# Side-chain requirements of a minibinder against a bacterial DUF1036 protein

The target was a bacterial protein containing a DUF1036 domain. Its binding site consisted of β-strands rich in aromatic residues, together with the adjoining loops.

Target sequence: MSLRFKNGYPSTIWTMIEWYHPGCPDGGDWEKAGWWKIDPGGSAIVYGDDLEDVNRYWYFYAQAADGAYWAGPYDEIVPYIAFDWCSNTANSNSFEIGMRELDINDNDDYTLTFVP

Starting minibinder, 84 residues: SNKHIFSEEDFDELEELLMDLVAAMGGRLATAEEILSIAEEFAEEYIRENPLSPEEEEEVYDEAETFGMIFYIMYLRRNGGVQH

Predicted structure:
Amino acid sequence: MSLRFKNGYPSTIWTMIEWYHPGCPDGGDWEKAGWWKIDPGGSAIVYGDDLEDVNRYWYFYAQAADGAYWAGPYDEIVPYIAFDWCSNTANSNSFEIGMRELDINDNDDYTLTFVP
Amino acid sequence: SNKHIFSEEDFDELEELLMDLVAAMGGRLATAEEILSIAEEFAEEYIRENPLSPEEEEEVYDEAETFGMIFYIMYLRRNGGVQH
Repeated sequence: MSLRFKNGYPSTIWTMIEWYHPGCPDGGDWEKAGWWKIDPGGSAIVYGDDLEDVNRYWYFYAQAADGAYWAGPYDEIVPYIAFDWCSNTANSNSFEIGMRELDINDNDDYTLTFVP
Repeated sequence: SNKHIFSEEDFDELEELLMDLVAAMGGRLATAEEILSIAEEFAEEYIRENPLSPEEEEEVYDEAETFGMIFYIMYLRRNGGVQH
């Protein structure tokens, strides 16, 4: 079972996710990871296990090489590098984004497609 | 992944170089090619100074490219990016 992101946008995207991880060892109750680079028409498995066992709500952010982006109101700090961090972690090369909520309902498997 | 060949100090230096580039633009936006050229040169200098396996060299280039592209995309967003 997995969370899959597909790129239905005509430019390459870089994307991240954040998910519920209570008592994350380095601080906070969420875990954030990125960046998946997904070329137009491509896809990536961004989480490789049963989704509903983790949480109904997942969070993501994506940005395209042409400057387009997919965002929402859930504030987060992410770095310019590949990362897999507890939510309270940051480094000196970090910046603020707004994540969008993804409701997977009761599915253990989900695909999100980025579109214009 | 949390494992990187570049140290945090190396990434700080790269960010400073990219910030210097964008500050020098004089009223135009830096292009992806200009930003990625700085990141590639940084990786090449690191490789010249550090003995690495071919796999590690590829990782250094990948780390620099990722940093440069995420920096560029954020730079574009701040200068009129389109939200979907």

The binder met this site with its first and third helices and its terminal loops. All structures and outcomes described here were computed predictions, with no affinity measured. In each round, a script changed the best binder so far, termed the incumbent.

## The N-terminal loop

Round 1 introduced p.Asn2Ile, replacing an asparagine that lay against target Asp84 and hydrogen-bonded to its backbone and to Trp85. Our calculations indicated that the change favored complex formation, and it was carried forward. Isoleucine gave up the hydrogen bonds and settled against target Ala82, Phe83 and Asp84, suggesting that nonpolar coverage was worth more here than polar bonds that water could replace.

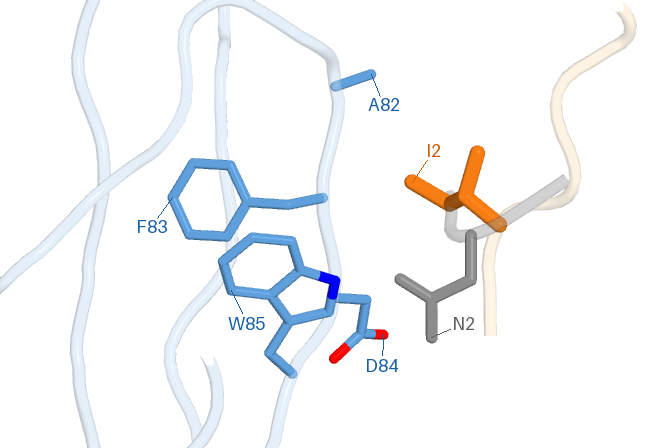
The p.Asn2Ile change, with the old side chain in gray, the new one in orange, and target Ala82, Phe83, Asp84 and Trp85 in blue. These views use one predicted model apiece and draw its polar contacts as dashes; a bond that most other predictions lack is treated as absent in the text.

Round 2 tested p.His4Ile, where histidine contacted target Ile81 and hydrogen-bonded to the Ala82 backbone. Computed against the incumbent, the outcome was strongly negative for binding, and histidine stayed. Isoleucine only grazed target Ala82, and binder Phe67 lost contact with target Ile81. The histidine probably secured the loop in a way that also supported neighboring packing.

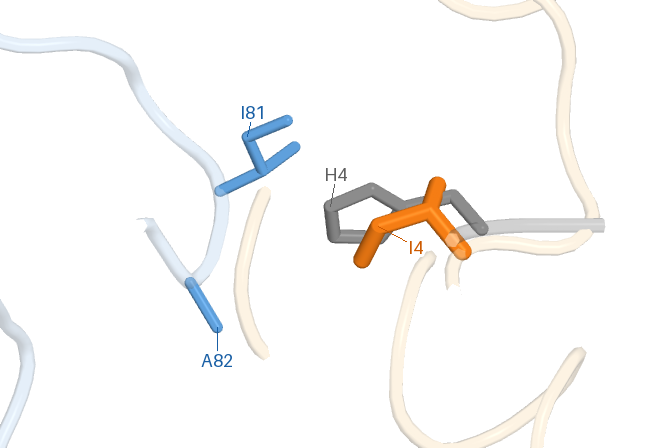
The p.His4Ile change beside target Ile81 and Ala82.

## Helix 3 and the adjoining tail

Round 3 combined p.Met69Phe, p.Arg78Gln and p.Gln83Val. The methionine had rested on target Trp14, the arginine had brushed Tyr80 and Phe95, and the glutamine had contacted Tyr69 while hydrogen-bonding to the Ala71 backbone. The mutant was predicted to be strongly affinity-reducing and was discarded. Phenylalanine still met target Trp14 and valine still met Tyr69, but the bond to Ala71 disappeared, and binder Gln78 found no stable partner. No single change could be held responsible.

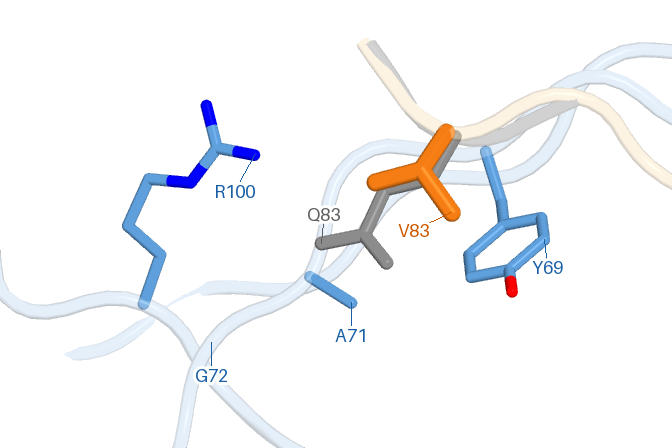
The p.Gln83Val change with target Tyr69, Ala71, Gly72 and Arg100.

Round 4 made p.Phe67Ile, removing a ring seated against target Tyr80, Ile81 and Asn93. The calculations indicated that this heavily disfavored complex formation, so the incumbent stood. The variant could not be placed reliably on the target, leaving its contacts unknown. A shorter, β-branched side chain plausibly failed to span the surface that the ring had covered.

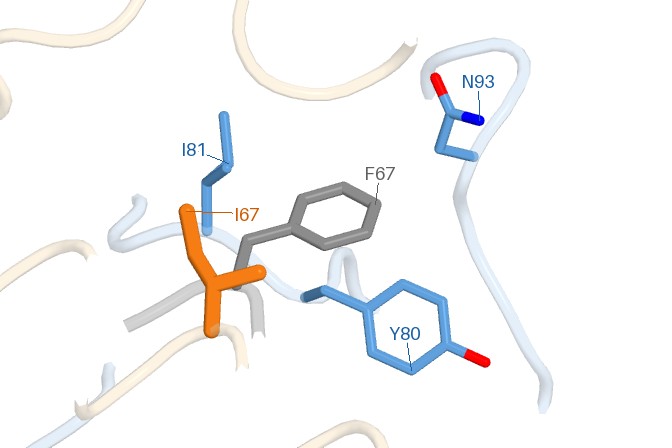
The site of p.Phe67Ile, with target Tyr80, Ile81 and Asn93.

Round 5 examined p.Gln83Ile, at the glutamine that touched target Tyr69 and bonded to the Ala71 backbone. Relative to the incumbent, the computed outcome was essentially flat for binding, and the change was not adopted. Isoleucine made packing contacts with the same target residues, which may have offset the missing hydrogen bond.

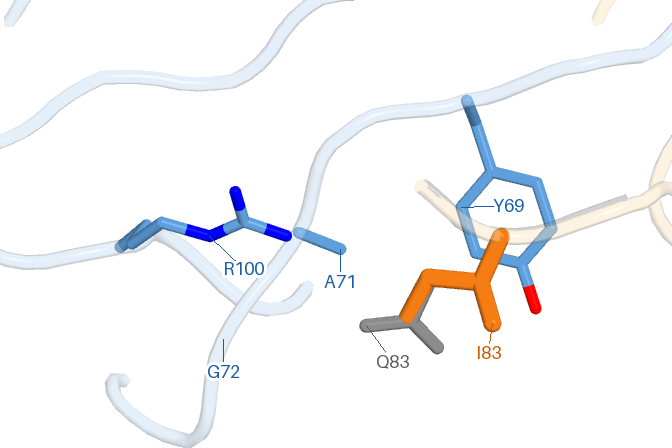
The p.Gln83Ile change near target Tyr69 and Ala71.

In round 6, p.Arg77His replaced an arginine that lay across target Tyr61 and Tyr69 and hydrogen-bonded to the former. The prediction classed this mutant as strongly affinity-reducing, and arginine was retained. Histidine preserved the hydrogen bond and the contact with target Tyr69 but no longer packed against Tyr61, while binder Leu76 parted from target Asp66. Contacts gained elsewhere did not compensate, suggesting that arginine's long, flat-ended side chain mattered beyond its hydrogen bond.

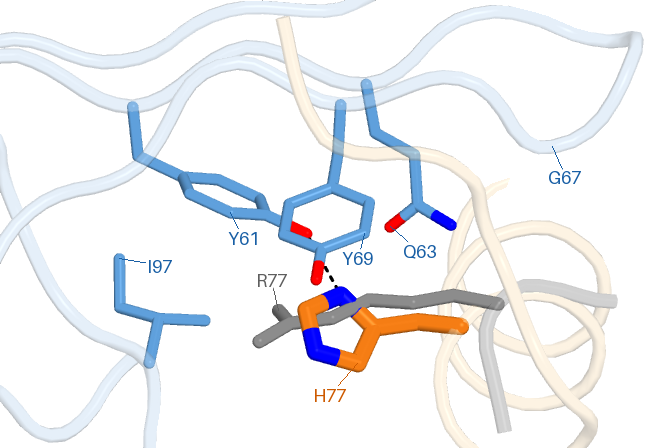
The p.Arg77His change among target Tyr61, Gln63 and Tyr69.

## The contact faces of helices 1 and 3

Round 7 applied p.Glu8Asp to a helix 1 glutamate that hydrogen-bonded to the side chain and backbone of target Ser92. Our calculations indicated that the change was roughly neutral toward complex formation, and glutamate remained. The shorter aspartate lost those bonds and merely skimmed target Asn93. The bonds apparently contributed little, as is common where water competes for the same groups.

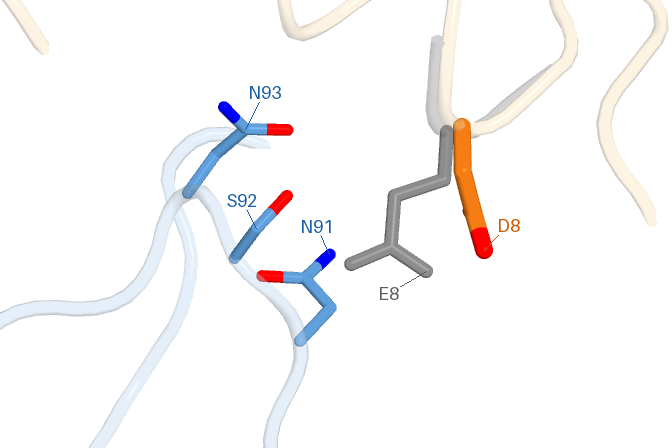
The p.Glu8Asp change beside target Asn91, Ser92 and Asn93.

Round 8 joined p.Glu8Leu, p.Glu15Lys and p.Ile73Lys. Binder Glu8 had bonded to target Ser92, and binder Glu15 had touched target Tyr80 and bonded to Asn93. The isoleucine had covered target Trp14, Gln63, Ala64 and Ala65. Computed against the incumbent, the result was sharply negative for binding, and the set was dropped. No dependable bound arrangement emerged. Burying lysine's charge in a largely nonpolar patch was one possible cause, although it could not be separated from the helix 1 changes.

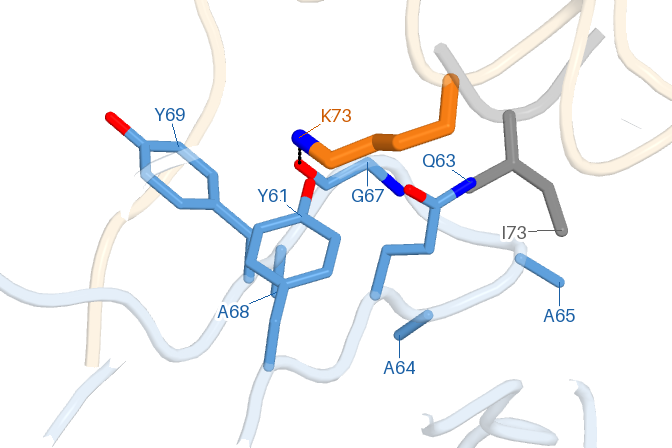
The site of p.Ile73Lys, with target Gln63, Ala64, Ala65 and their neighbors.

Round 9 tested p.Arg78Tyr, at an arginine in only glancing contact with target Tyr80 and Phe95. The mutant was classified as affinity-reducing in the prediction and was set aside. Tyrosine scarcely reached target Glu96, while binder Met74 gained contact with target Tyr80. These contacts did not explain the decline.

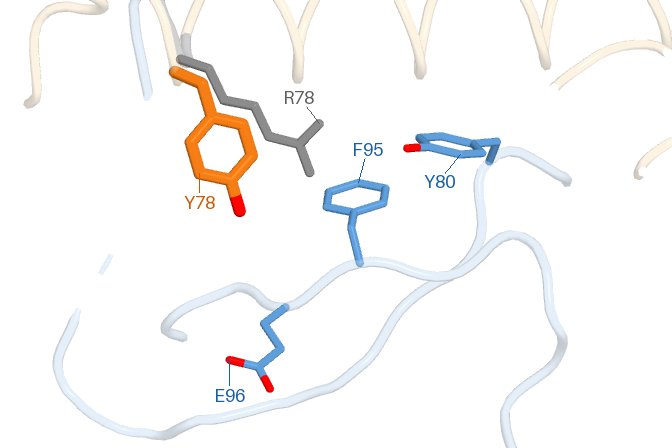
The p.Arg78Tyr change with target Tyr80, Phe95 and Glu96.

Round 10 brought together p.Phe71Met, p.Ile73Met and p.Leu76Phe. The original side chains had contacted, respectively, target Tyr80, the patch formed by Trp14 and Gln63 to Ala65, and Asp66 with Gly67. The calculations indicated that the combination greatly disfavored complex formation, and it was not kept. Binder Met71 still met target Tyr80, but binder Met73 exchanged target Trp14 for Gly67, and the new phenylalanine made no lasting contact. Binder Glu65 acquired a salt bridge to target Lys37, whereas helix 1 lost interactions with target Ser92 and Tyr80. Together, the changes seemed to have shifted the binder across the site.

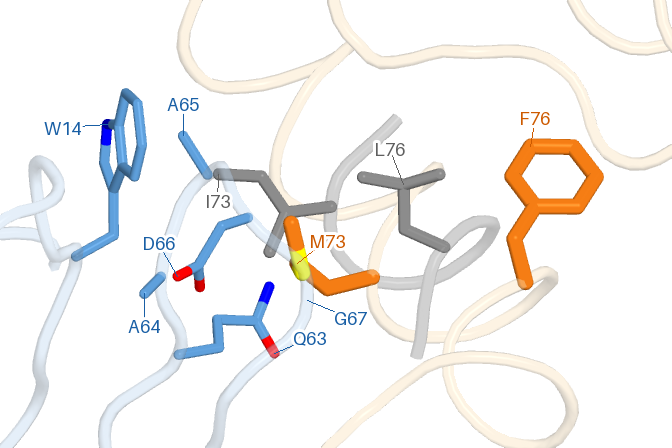
The p.Ile73Met and p.Leu76Phe changes with target Trp14 and Gln63 through Gly67.

Round 11 comprised p.Ser1Thr, p.Phe67Tyr and p.Phe71Ser. The serine had lightly touched target Asp84, and both rings had rested on target Tyr80, with binder Phe67 also reaching target Ile81 and Asn93. The computed outcome was strongly negative for binding, leaving the incumbent in place. Tyrosine and the new serine still touched target Tyr80, but tyrosine lacked the Asn93 contact, and threonine had no consistent partner. Binder His4 and Glu8 also lost hydrogen bonds to the target backbone. Removing one ring and adding a hydroxyl to the other may have loosened the aromatic cluster, though the individual effects were unresolved.

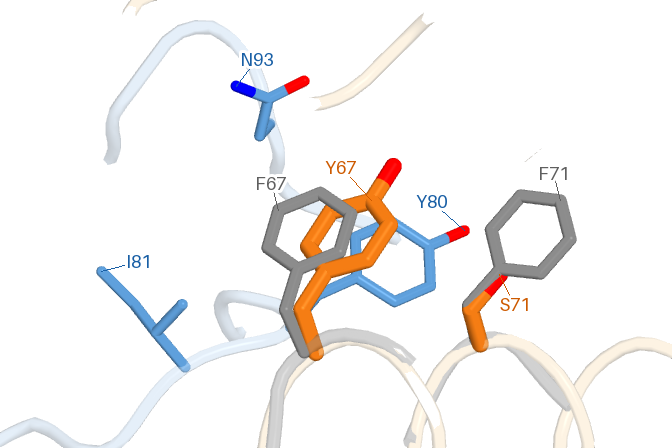
The p.Phe67Tyr and p.Phe71Ser changes with target Tyr80, Ile81 and Asn93.

Round 12 combined p.Glu8Arg, p.Phe67Leu and p.Met69Phe, altering the binder's partners for target Ser92, for the Tyr80, Ile81 and Asn93 surface, and for Trp14. This mutant was predicted to be severely affinity-reducing and was rejected. Its position on the target was too uncertain for contacts to be assigned. Loss of the ring at binder position 67 may have contributed, as in round 4, but the other changes confounded that reading.

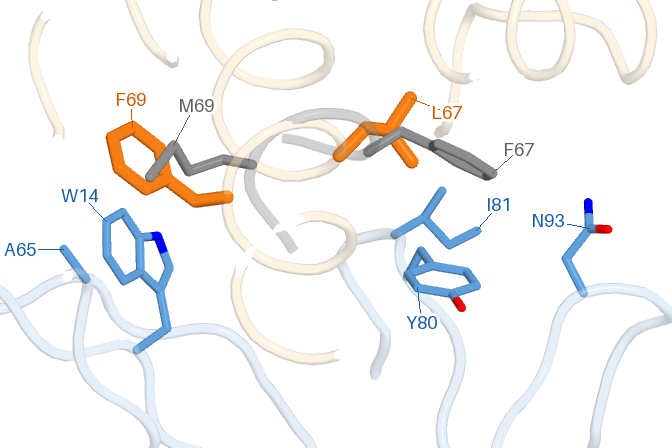
The sites of p.Phe67Leu and p.Met69Phe, with target Trp14, Ala65, Tyr80, Ile81 and Asn93.

## The terminal loops

Round 13 made p.Ile2Phe, enlarging the side chain that lay against target Ala82, Phe83 and Asp84. Our calculations indicated that the change disfavored complex formation, so isoleucine stayed. Phenylalanine touched the same residues, and the contacts alone therefore offered no explanation. Read alongside round 1, the result suggested that a compact aliphatic group fitted this surface better than a bulky ring.

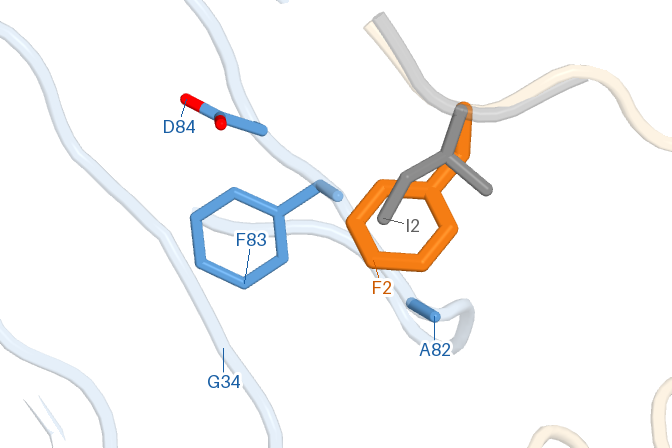
The p.Ile2Phe change with target Gly34, Ala82, Phe83 and Asp84.

Round 14 introduced p.Thr66Val, p.Val82Lys and p.His84Phe. The threonine, in helix 3, had only grazed target Tyr80, Ile81 and Ala82. The valine and histidine had formed main-chain hydrogen bonds with the backbone of target Tyr69. The histidine had also contacted target Tyr9, Trp70 and Pro116, and bonded through its own backbone to target Arg100. Computed against the incumbent, the outcome was positive for binding, and all three changes were carried forward.

The tail kept its backbone hydrogen bonds, which did not directly involve the exchanged side chains. Binder Val66 now sat against target Ile81, and binder Phe84 added target Ala68 to the histidine's former contacts. Better nonpolar packing at either position was a reasonable explanation, but no change was tested alone.

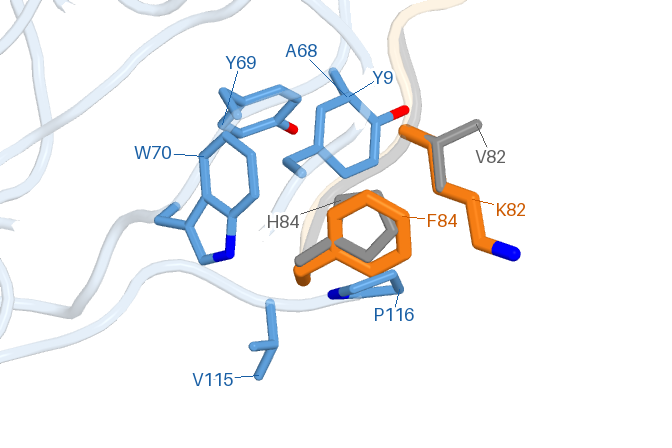
The p.His84Phe and p.Val82Lys changes with target Tyr9, Ala68, Tyr69, Trp70 and Pro116.

## Helix 3 at the center of the site

Round 15 tested p.Ile70Val, trimming a side chain nestled among target Trp14, Trp35, Tyr80 and Phe95. The prediction classed the mutant as approximately affinity-neutral, and isoleucine was retained. Valine reached the same aromatic residues, so the pocket appeared to tolerate a slightly smaller branched group.

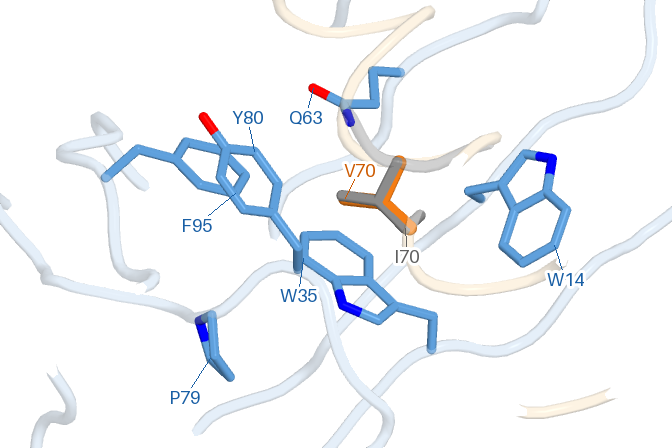
The p.Ile70Val change among target Trp14, Trp35, Tyr80 and Phe95.

In round 16, p.Met74Gln replaced a methionine that leaned on target Phe95. The calculations indicated that this favored complex formation, and the variant became the incumbent. Glutamine kept that contact, added target Tyr80, and hydrogen-bonded to target Tyr61 and Gln63. Similar to methionine in length, it probably preserved the packing while its amide satisfied polar groups among the aromatic rings.

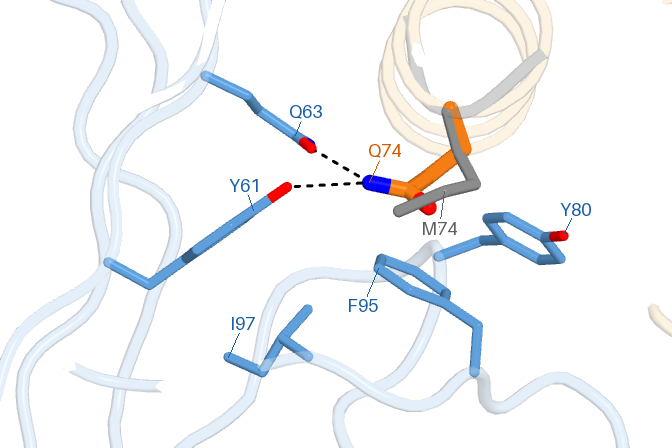
The p.Met74Gln change with target Tyr61, Gln63, Tyr80 and Phe95.

Round 17 examined p.Phe67Leu alone, at the ring contacting target Tyr80, Ile81 and Asn93. Compared with the incumbent, the computed outcome was negative for binding, and phenylalanine stayed. Leucine held on to target Ile81 only, supporting the inference that an aliphatic side chain of this size could not cover the same surface as the ring.

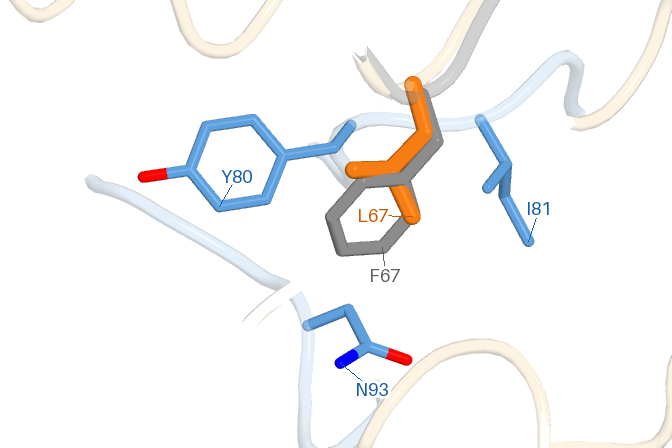
The p.Phe67Leu change beside target Tyr80, Ile81 and Asn93.

## The interface as a whole

The best design was the incumbent established in round 16, carrying p.Asn2Ile, p.Thr66Val, p.Met74Gln, p.Val82Lys and p.His84Phe. Its interface was modelled with confidence, and its predicted binding was far better than that of the starting design.

Final sequence: SIKHIFSEEDFDELEELLMDLVAAMGGRLATAEEILSIAEEFAEEYIRENPLSPEEEEEVYDEAEVFGMIFYIQYLRRNGGKQF

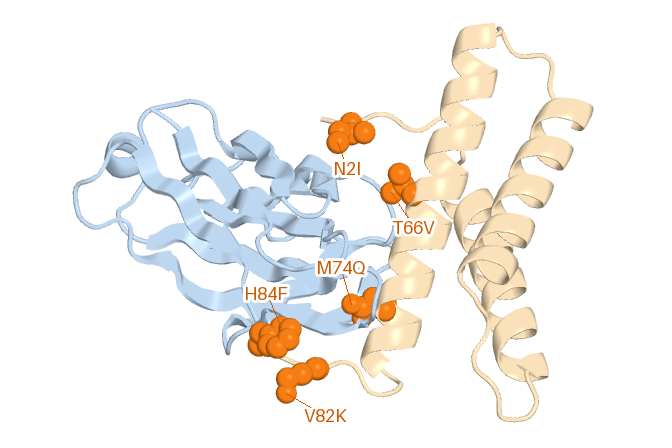
The whole final complex, with the target in pale blue, the binder in pale orange, and side chains that differ from the start as orange spheres.

The predictions favored a binder whose third helix presented a largely nonpolar face to the target's aromatic residues. On that helix, they preferred phenylalanine at position 67, against target Tyr80 and Ile81, and accepted isoleucine or valine at position 70. Long polar side chains that could both pack and hydrogen-bond suited the area around target Tyr61, namely binder Gln74 and Arg77. Binder Phe71, Ile73 and Leu76 completed the face, although they were changed only in groups.

At the binder's ends, the predictions favored isoleucine at position 2, histidine at position 4, and a tail paired with the backbone of target Tyr69. Binder Val66, Lys82 and Phe84 were favored as a set, while positions 8 and 83 tolerated aspartate and isoleucine, respectively. The calculations argued against isoleucine or leucine at binder position 67, isoleucine at 4, histidine at 77, and bulky rings at 2 or 78. Added hydrophobicity was thus no general route to better predicted binding, which appeared to depend on matching each side chain to the shape and polarity of its own patch of the target.